Scientist: The target is an NYN domain-containing protein from the Patescibacteria group, possibly just one domain of it.

Its sequence is: MNKIAFVFIDGGNFYFKLKELASELDGKHSLIDFNFRGFSEWLVKPNELSEVRYYLGIVKRERNNSKSEKLYADQQRLIGKLQQQNINITFGHVIRHPDKTHHEKGVDVRLAVEMIRFARENKYDIAYLVSSDTDLVAAVEEVQAFGKKVQYVGIFKGQSYGLSSVTDDVRLLRAEEMRQFFSNSLI

The starting minibinder, 67 residues long, is: DEDEEDDEEDYDEWYDRILEMQRALKYLLREYLEARSNGGSAEAIDQIFQMIVELLDELDEEIYEFQ

Folding the sequences together gives this model.
């Protein structure tokens, strides 16, 4: 019997993974034109995709800081591309100061809370968690306590053993199977 | 000039409010998970969860205002 699926994408975590996967492929591959909806539909088969949720941290805009303004502009461009794909964008993790490593290892509290909320509200049967953030282990366990399934979706490099040990299934994406979702066009 | 300074202060105040809400959400999530793990009463757990839902609604409204 097919299950109702939600896909929860930790945006910053996944965008870095896409960069790594693209680097393993021949040719020109645009990360900004990545087919997130097609990927999500493929990922959940044979289950029924009900919702794709993409989580972004809010970049603080500092007008006298060119690095901050570039990050903000890049985020707005990505938001536009996601909206063109009918993907709902949810702002979760707040990036207080984009320095070396903190936001890359942080817990997306919004993602965690909403994964639990929608499990509690019986909105899905299975969650596909596209993140390798081990801080999400406690949220996964709570979702499972409501009788829902969680599949951890990551890549081999930097995979989370914590998530692998608690989730109902693990999917490690390979570059060749992801090729179909990248654009090879200059368009 | 003065108009740019006013805009930057409004954005900083908005950003700080968002940050406070995110911190509160993180605190409430921890309280919820602890109550669930420690066998807290259903009423206490429901109350914490309702606070989380209300904070999420406030957060959406605040973020939407400046998006």
């Amino acid at each position: 019997m097919n299950k109702i699926a939600f896909v929860f994408i930790d945006g910053g975590n996944f965008y870095f993974k896409l960069k790594e996967l693209a680097s393993e492929l021949d040719g020109k591959h645009s990360l900004i034109d990545f087919n997130f909806r097609g990927f999500s539909e493929w990922l959940v088969k044979p289950n029924e995709l009900s919702e794709v949720r993409y989580y972004l941290g809010i970049v603080k805009r500092e007008r006298n800081n060119s690095k901050s303004e570039k990050l903000y502009a890049d985020q707005q461009r990505l938001i536009g591309k996601l909206q063109q794909q009918n993907i709902n964008i949810t702002f979760g993790h707040v990036i207080r100061h984009p320095d070396k490593t903190h936001h890359e290892k942080g817990v997306d509290v919004r993602l965690a809370v909403e994964m639990i909320r929608f499990a509690r509200e019986n909105k899905y049967d299975i969650a596909y968690l596209v993140s390798s953030d081990t801080d999400l282990v406690a949220a996964v366990e709570e979702v499972q306590a409501f009788g829902k399934k969680v599949q951890y979706v990551g890549i081999f490099k930097g995979q989370s053993y914590g998530l692998s040990s608690v989730t109902d299934d693990v999917r490690l994406l390979r570059a060749e199977e992801m090729r179909q979702f990248f654009s090879n066009s200059l368009i | 000039d003065e108009d740019e300074e006013d805009d930057e202060e409004d954005y900083d105040e908005w950003y700080d409010r968002i940050l406070e809400m995110q911190r509160a959400l993180k605190y409430l999530l921890r309280e919820y998970l602890e109550a669930r793990s420690n066998g807290g009463s259903a009423e206490a757990i429901d109350q914490i969860f309702q606070m989380i839902v209300e904070l999420l609604d406030e957060l959406d409204e605040e973020i939407y205002e400046f998006q």

What is the site like?

Colleague: Target strands present I58, F91 and V94, beside loops bearing K60, R61, R63 and R96. Target helices add hydrophobic V109, V113 and I116, bordered by R110, R117, R120 and E142. The binder meets this surface with two helices. All structures and effects on binding here are computed predictions, not measurements.

Scientist: What does F49W do in the binder's second helix?

Colleague: It is predicted to improve binding. Phenylalanine lies against target R117 and R120, and tryptophan also reaches I116, so the larger ring probably covers this patch better. Elsewhere, binder R36 gains target F146, while binder Y32 and V53 lose target I116 and R117, respectively. This variant becomes the current lead.

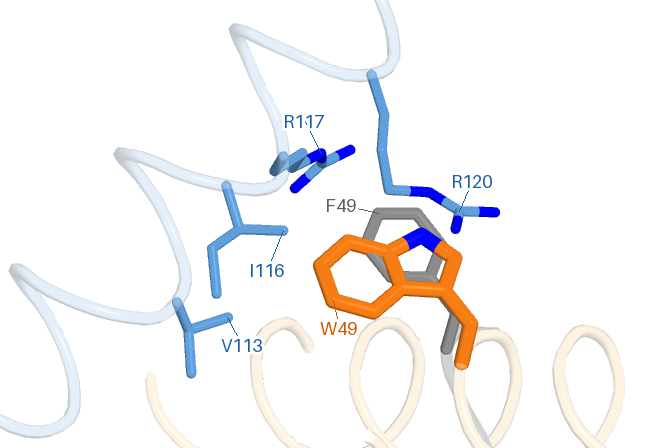
F49W with target V113, I116, R117 and R120, showing the old side chain in gray, the new in orange and target residues in blue. Only one of the repeated predictions is pictured each time, with dashes for its possible hydrogen bonds; the discussion ignores those that don't recur across predictions.

Scientist: And E31Q, in the first helix?

Colleague: Predicted binding is essentially unchanged. Neither side chain makes lasting contact with the target, so the lead stays.

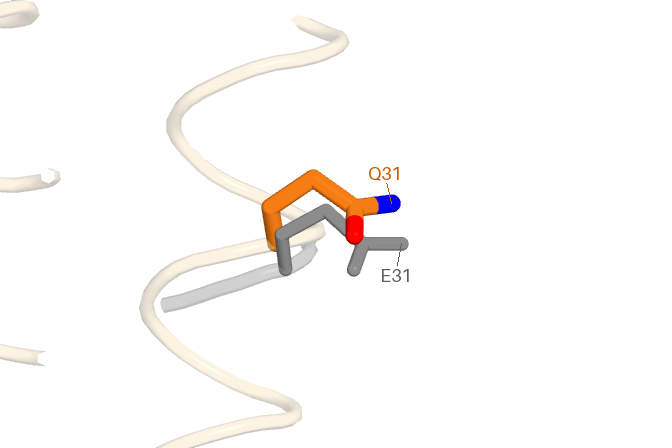
Binder substitution E31Q, with no target residue near enough to draw.

Scientist: What about L19M, R36E, L56F and D60H together?

Colleague: They are predicted to be tolerated, without gain. The binder loses its salt bridges to target E142 and R110, E36 sits near a like charge, and M19 has no stable partner. Binder F56 adds target E114, which might compensate.

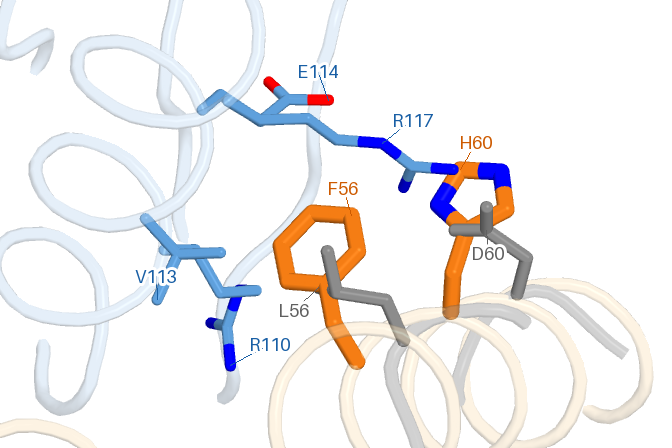
L56F and D60H with target R110, V113, E114 and R117.

Scientist: How does R36Y fare alone?

Colleague: Predicted binding is weaker. Tyrosine still touches target E142 but gives up the salt bridge and the contact with target F146. Lost charge cannot be the whole explanation, since the variant containing R36E holds level.

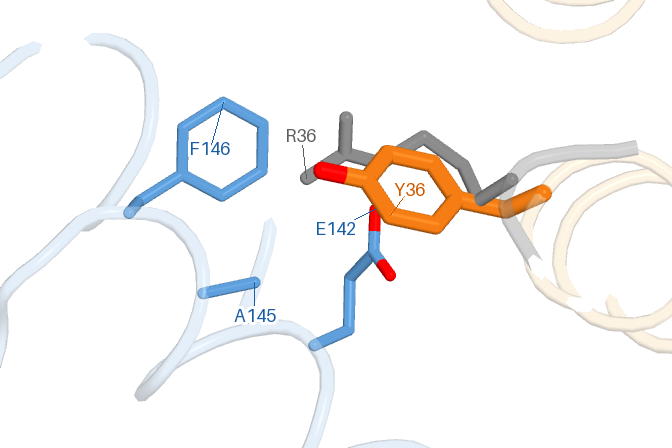
R36Y with target E142, A145 and F146.

Scientist: What happens with L25M?

Colleague: It is predicted to be neutral. Either hydrophobic side chain rests against target V109 and V113.

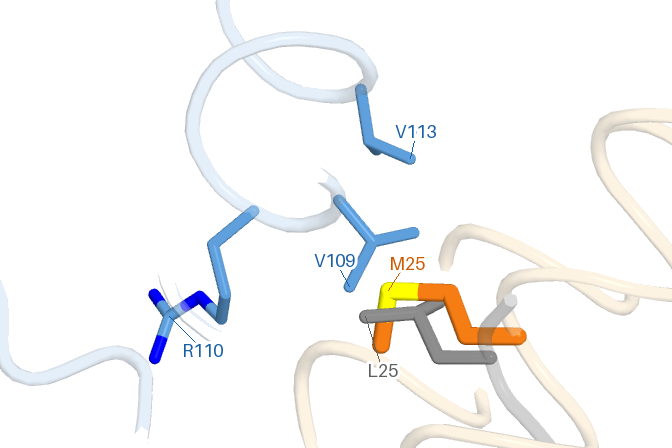
L25M with target V109, R110 and V113.

Scientist: And K26R, L33K, I52N and D60N?

Colleague: That set is predicted to impair binding severely. Binder N52 only grazes target V113, where isoleucine sat snugly, and K33 shifts from target E142 to A138. The salt bridge to target R110 becomes a hydrogen bond, while binder R26 gains one to the backbone of target V107. Making hydrophobic positions polar is a plausible cause, but no substitution is isolated.

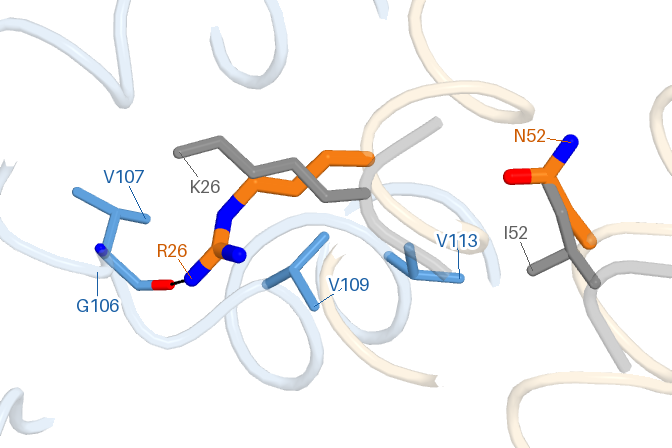
K26R and I52N with target G106, V107, V109 and V113.

Scientist: What about W14F, L19M, Y32W and I63V?

Colleague: Together they are predicted to weaken binding. Binder W32 reaches target I116 but lacks tyrosine's hydrogen bonds to target R120 and E142. Binder F14 and V63 keep their partners, and M19 sits closer to target V94 and R96, so the lost hydrogen bonds are the likeliest suspect.

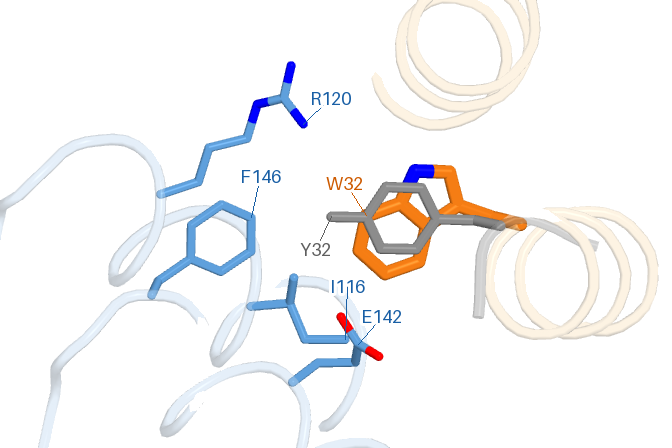
Y32W with target I116, R120, E142 and F146.

Scientist: What does D12E do?

Colleague: Predicted binding stays about the same. The longer acid preserves the salt bridge to target K60.

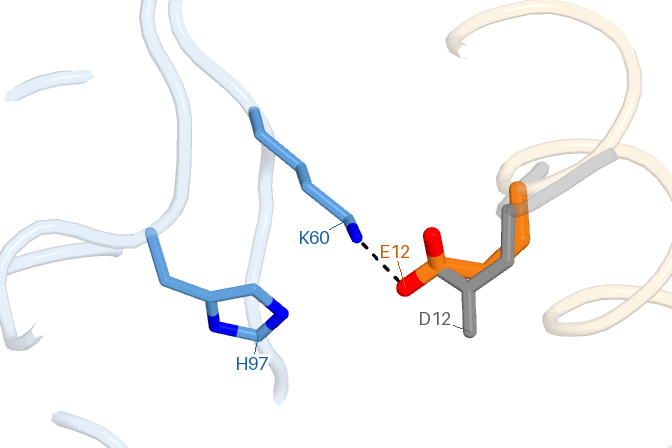
D12E with target K60 and H97.

Scientist: And L19T?

Colleague: It is predicted to be tolerated. Leucine only brushes target V94 and R96, so threonine probably sacrifices little by losing them.

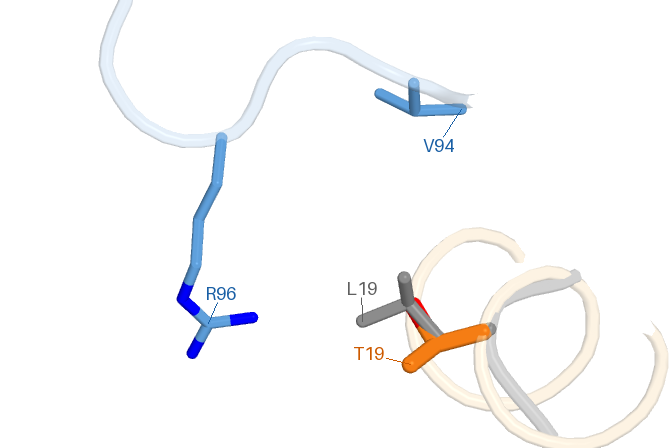
L19T with target V94 and R96.

Scientist: How about L29A?

Colleague: Predicted binding hardly changes. Alanine skims target V109 and V113, whereas leucine presses against V113. Binder W49 now touches that valine too, perhaps making up the difference.

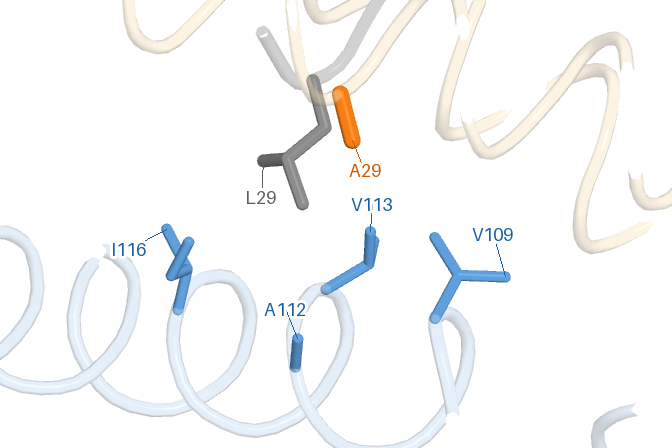
L29A with target V109, A112, V113 and I116.

Scientist: What comes of Y11R, Y15F, L56V and F66L?

Colleague: The combination is predicted to be neutral. Target K60 loses binder position 11 but gains F15, which also retains target V94. Binder V56 has looser contact with target R110 and V113, and position 66 remains unengaged. Gains and losses may cancel.

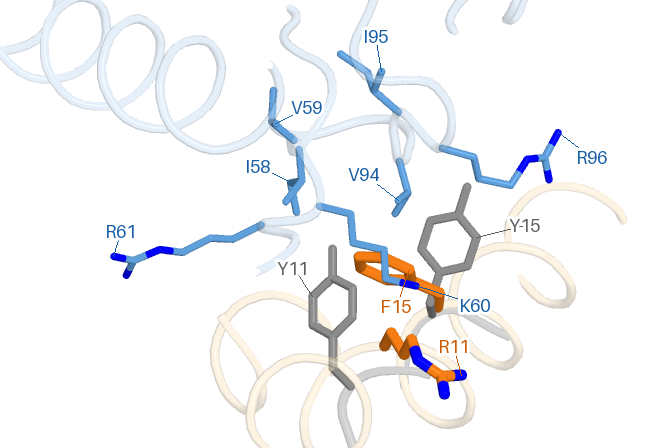
Y15F and Y11R with target I58, V59, K60, R61, V94, I95 and R96.

Scientist: And D12N?

Colleague: It is predicted to be tolerated. The salt bridge to target K60 gives way to glancing contact with K60 and R61, suggesting that this charge pair is dispensable.

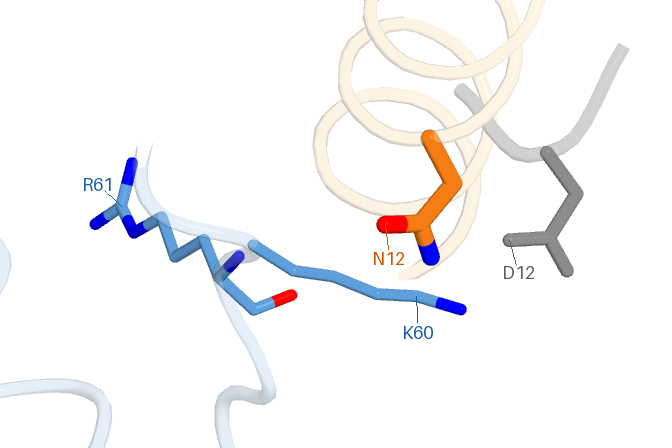
D12N with target K60 and R61.

Scientist: What about Q67L, at the binder's C-terminus?

Colleague: Predicted binding is much the same. Both side chains lean on target F91, with no evident reward for being more hydrophobic.

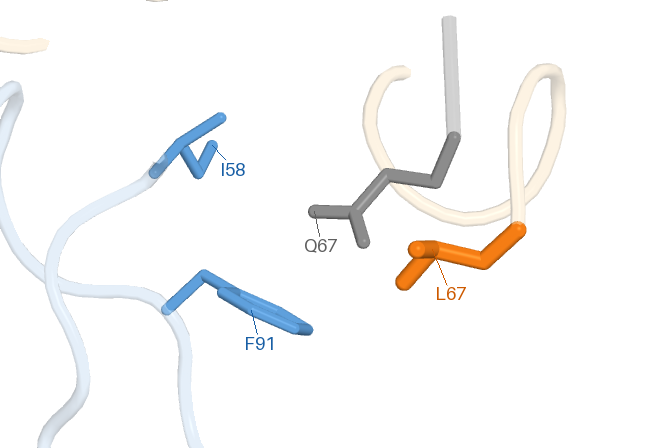
Q67L with target I58 and F91.

Scientist: And E4P, near the other end?

Colleague: It is predicted to be tolerated, although the salt bridge to target R63 disappears. Proline is often easier to accommodate near the start of a helix, which may apply here.

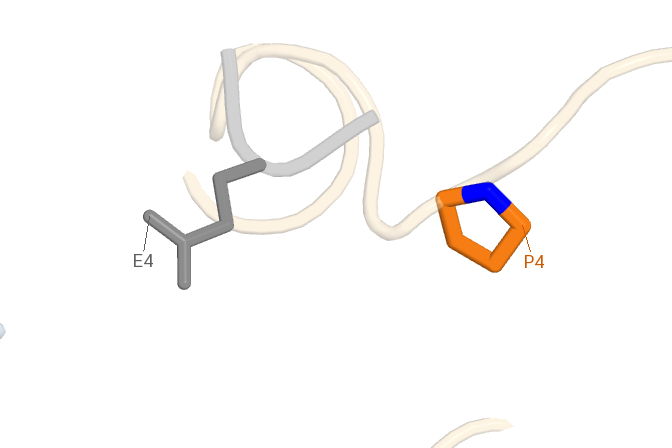
E4P, with the old binder laid onto the new pose and no target residue near enough to draw.

Scientist: What does Y32T do?

Colleague: It is predicted to be damaging. Tyrosine hydrogen-bonds to target R120 and E142, while threonine makes no persistent contact. Both carry a hydroxyl, so the ring's reach and bulk probably matter.

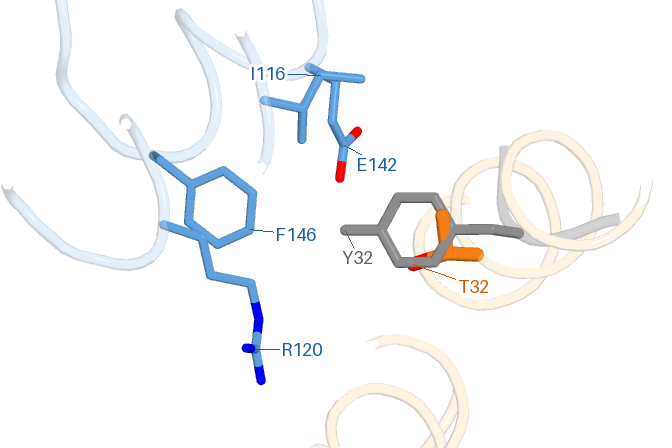
Y32T with target I116, R120, E142 and F146.

Scientist: How about E4D, Y11R, L19Y and Q67V?

Colleague: Predicted binding holds level, so the current lead still carries only F49W. The shorter binder D4 loses the salt bridge to target R63, while R11 trades target K60 for a hydrogen bond to the R61 backbone. Binder Y19 meets target R96, and V67 keeps target F91.

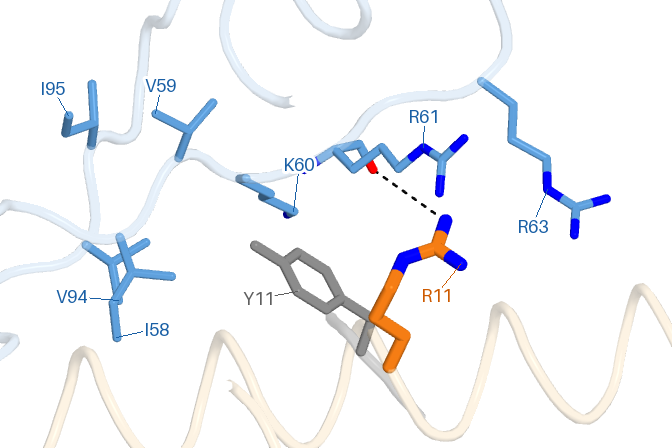
Y11R with target I58, V59, K60, R61, R63, V94 and I95.

Scientist: And Y15F, Q22F, A44I and L59I?

Colleague: These are predicted to strengthen binding, and the variant becomes the current lead. Binder F15 extends from target V94 to I58, K60 and R96. Binder F22 exchanges a hydrogen bond to the backbone of target G92 for contact along F91 through V94. Position 44 stays off the interface, and binder I59 eases away from target R110. Broader aromatic coverage of the strands probably helps, though no single substitution can be credited, and Y15F also appears in a neutral variant.

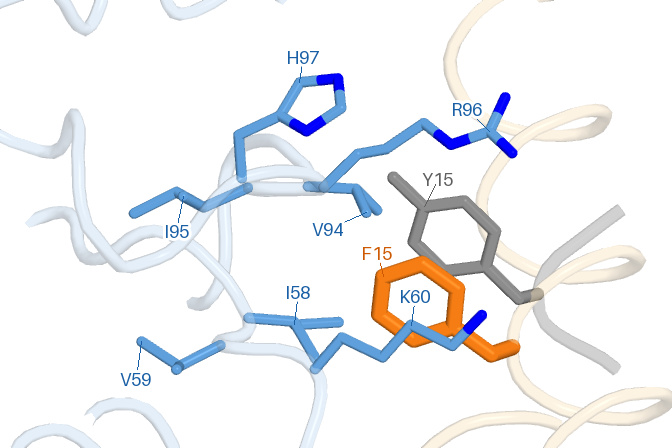
Y15F with target I58, V59, K60, V94, I95, R96 and H97.

Scientist: From there, what about E4N, F15Y, R23W and I59W?

Colleague: Predicted binding is weaker. Binder Y15 hydrogen-bonds to the backbone of target I95 but loses I58 and R96, and N4 drops the salt bridge to target R63. Binder W23 removes a like charge near target R96. Binder W59 reaches target I58, while binder W14, F22 and L25 lose target I58, F91 and V113, respectively. The bulky newcomer may disturb its neighbors, but the effects cannot be separated.

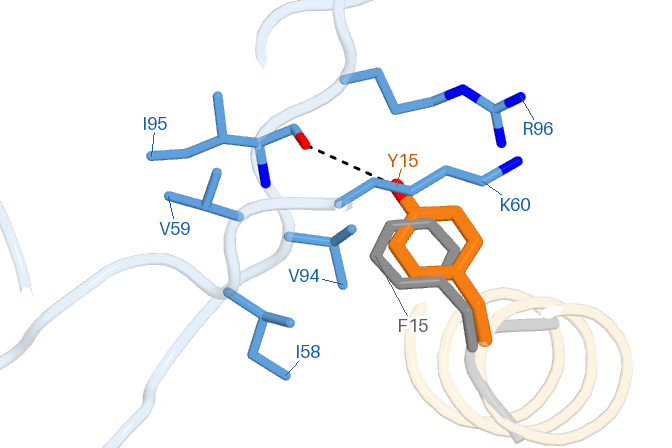
F15Y with target I58, V59, K60, V94, I95 and R96.

Scientist: Which design is best overall?

Colleague: The one carrying F49W with Y15F, Q22F, A44I and L59I. Its predicted binding is stronger than the starting design's, and its interface is modelled with confidence.

Its sequence is: DEDEEDDEEDYDEWFDRILEMFRALKYLLREYLEARSNGGSAEIIDQIWQMIVELLDEIDEEIYEFQ

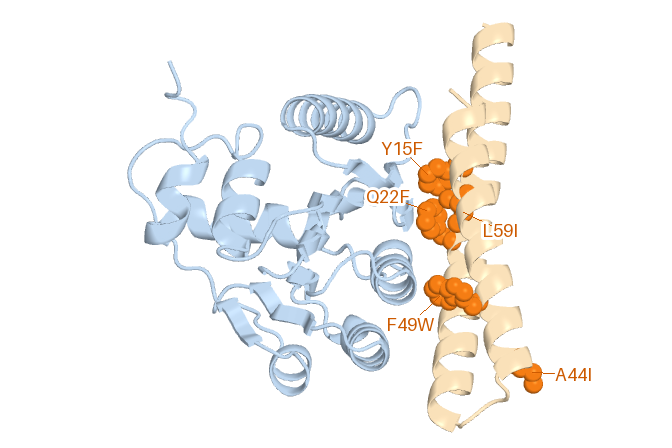
The final complex, with the target pale blue, the binder pale orange and side chains that differ from the start as orange spheres.

Scientist: So what does this target want from a binder?

Colleague: The predictions favor aromatic side chains on both parts of the site. Against the target helices, the clearest evidence supports tryptophan at binder position 49, covering I116, R117 and R120, and tyrosine at 32, linking R120 and E142. Against the strands, phenylalanines at binder positions 15 and 22 are favored as part of a group.

Around these, binder L25, I52 and L56 supply hydrophobic contact near target V113, and binder W14 and I63 cover target I58. Arginine is preferred to tyrosine at binder position 36, whereas the salt bridges from positions 4 and 12 each seem optional, and positions 19, 29, 31 and 67 accept the single substitutions tried.

The predictions argue against giving up the hydrogen bonds of binder Y32. Less certainly, because those substitutions come in groups, they also discourage making binder L33 and I52 polar or placing tryptophan at binder position 59.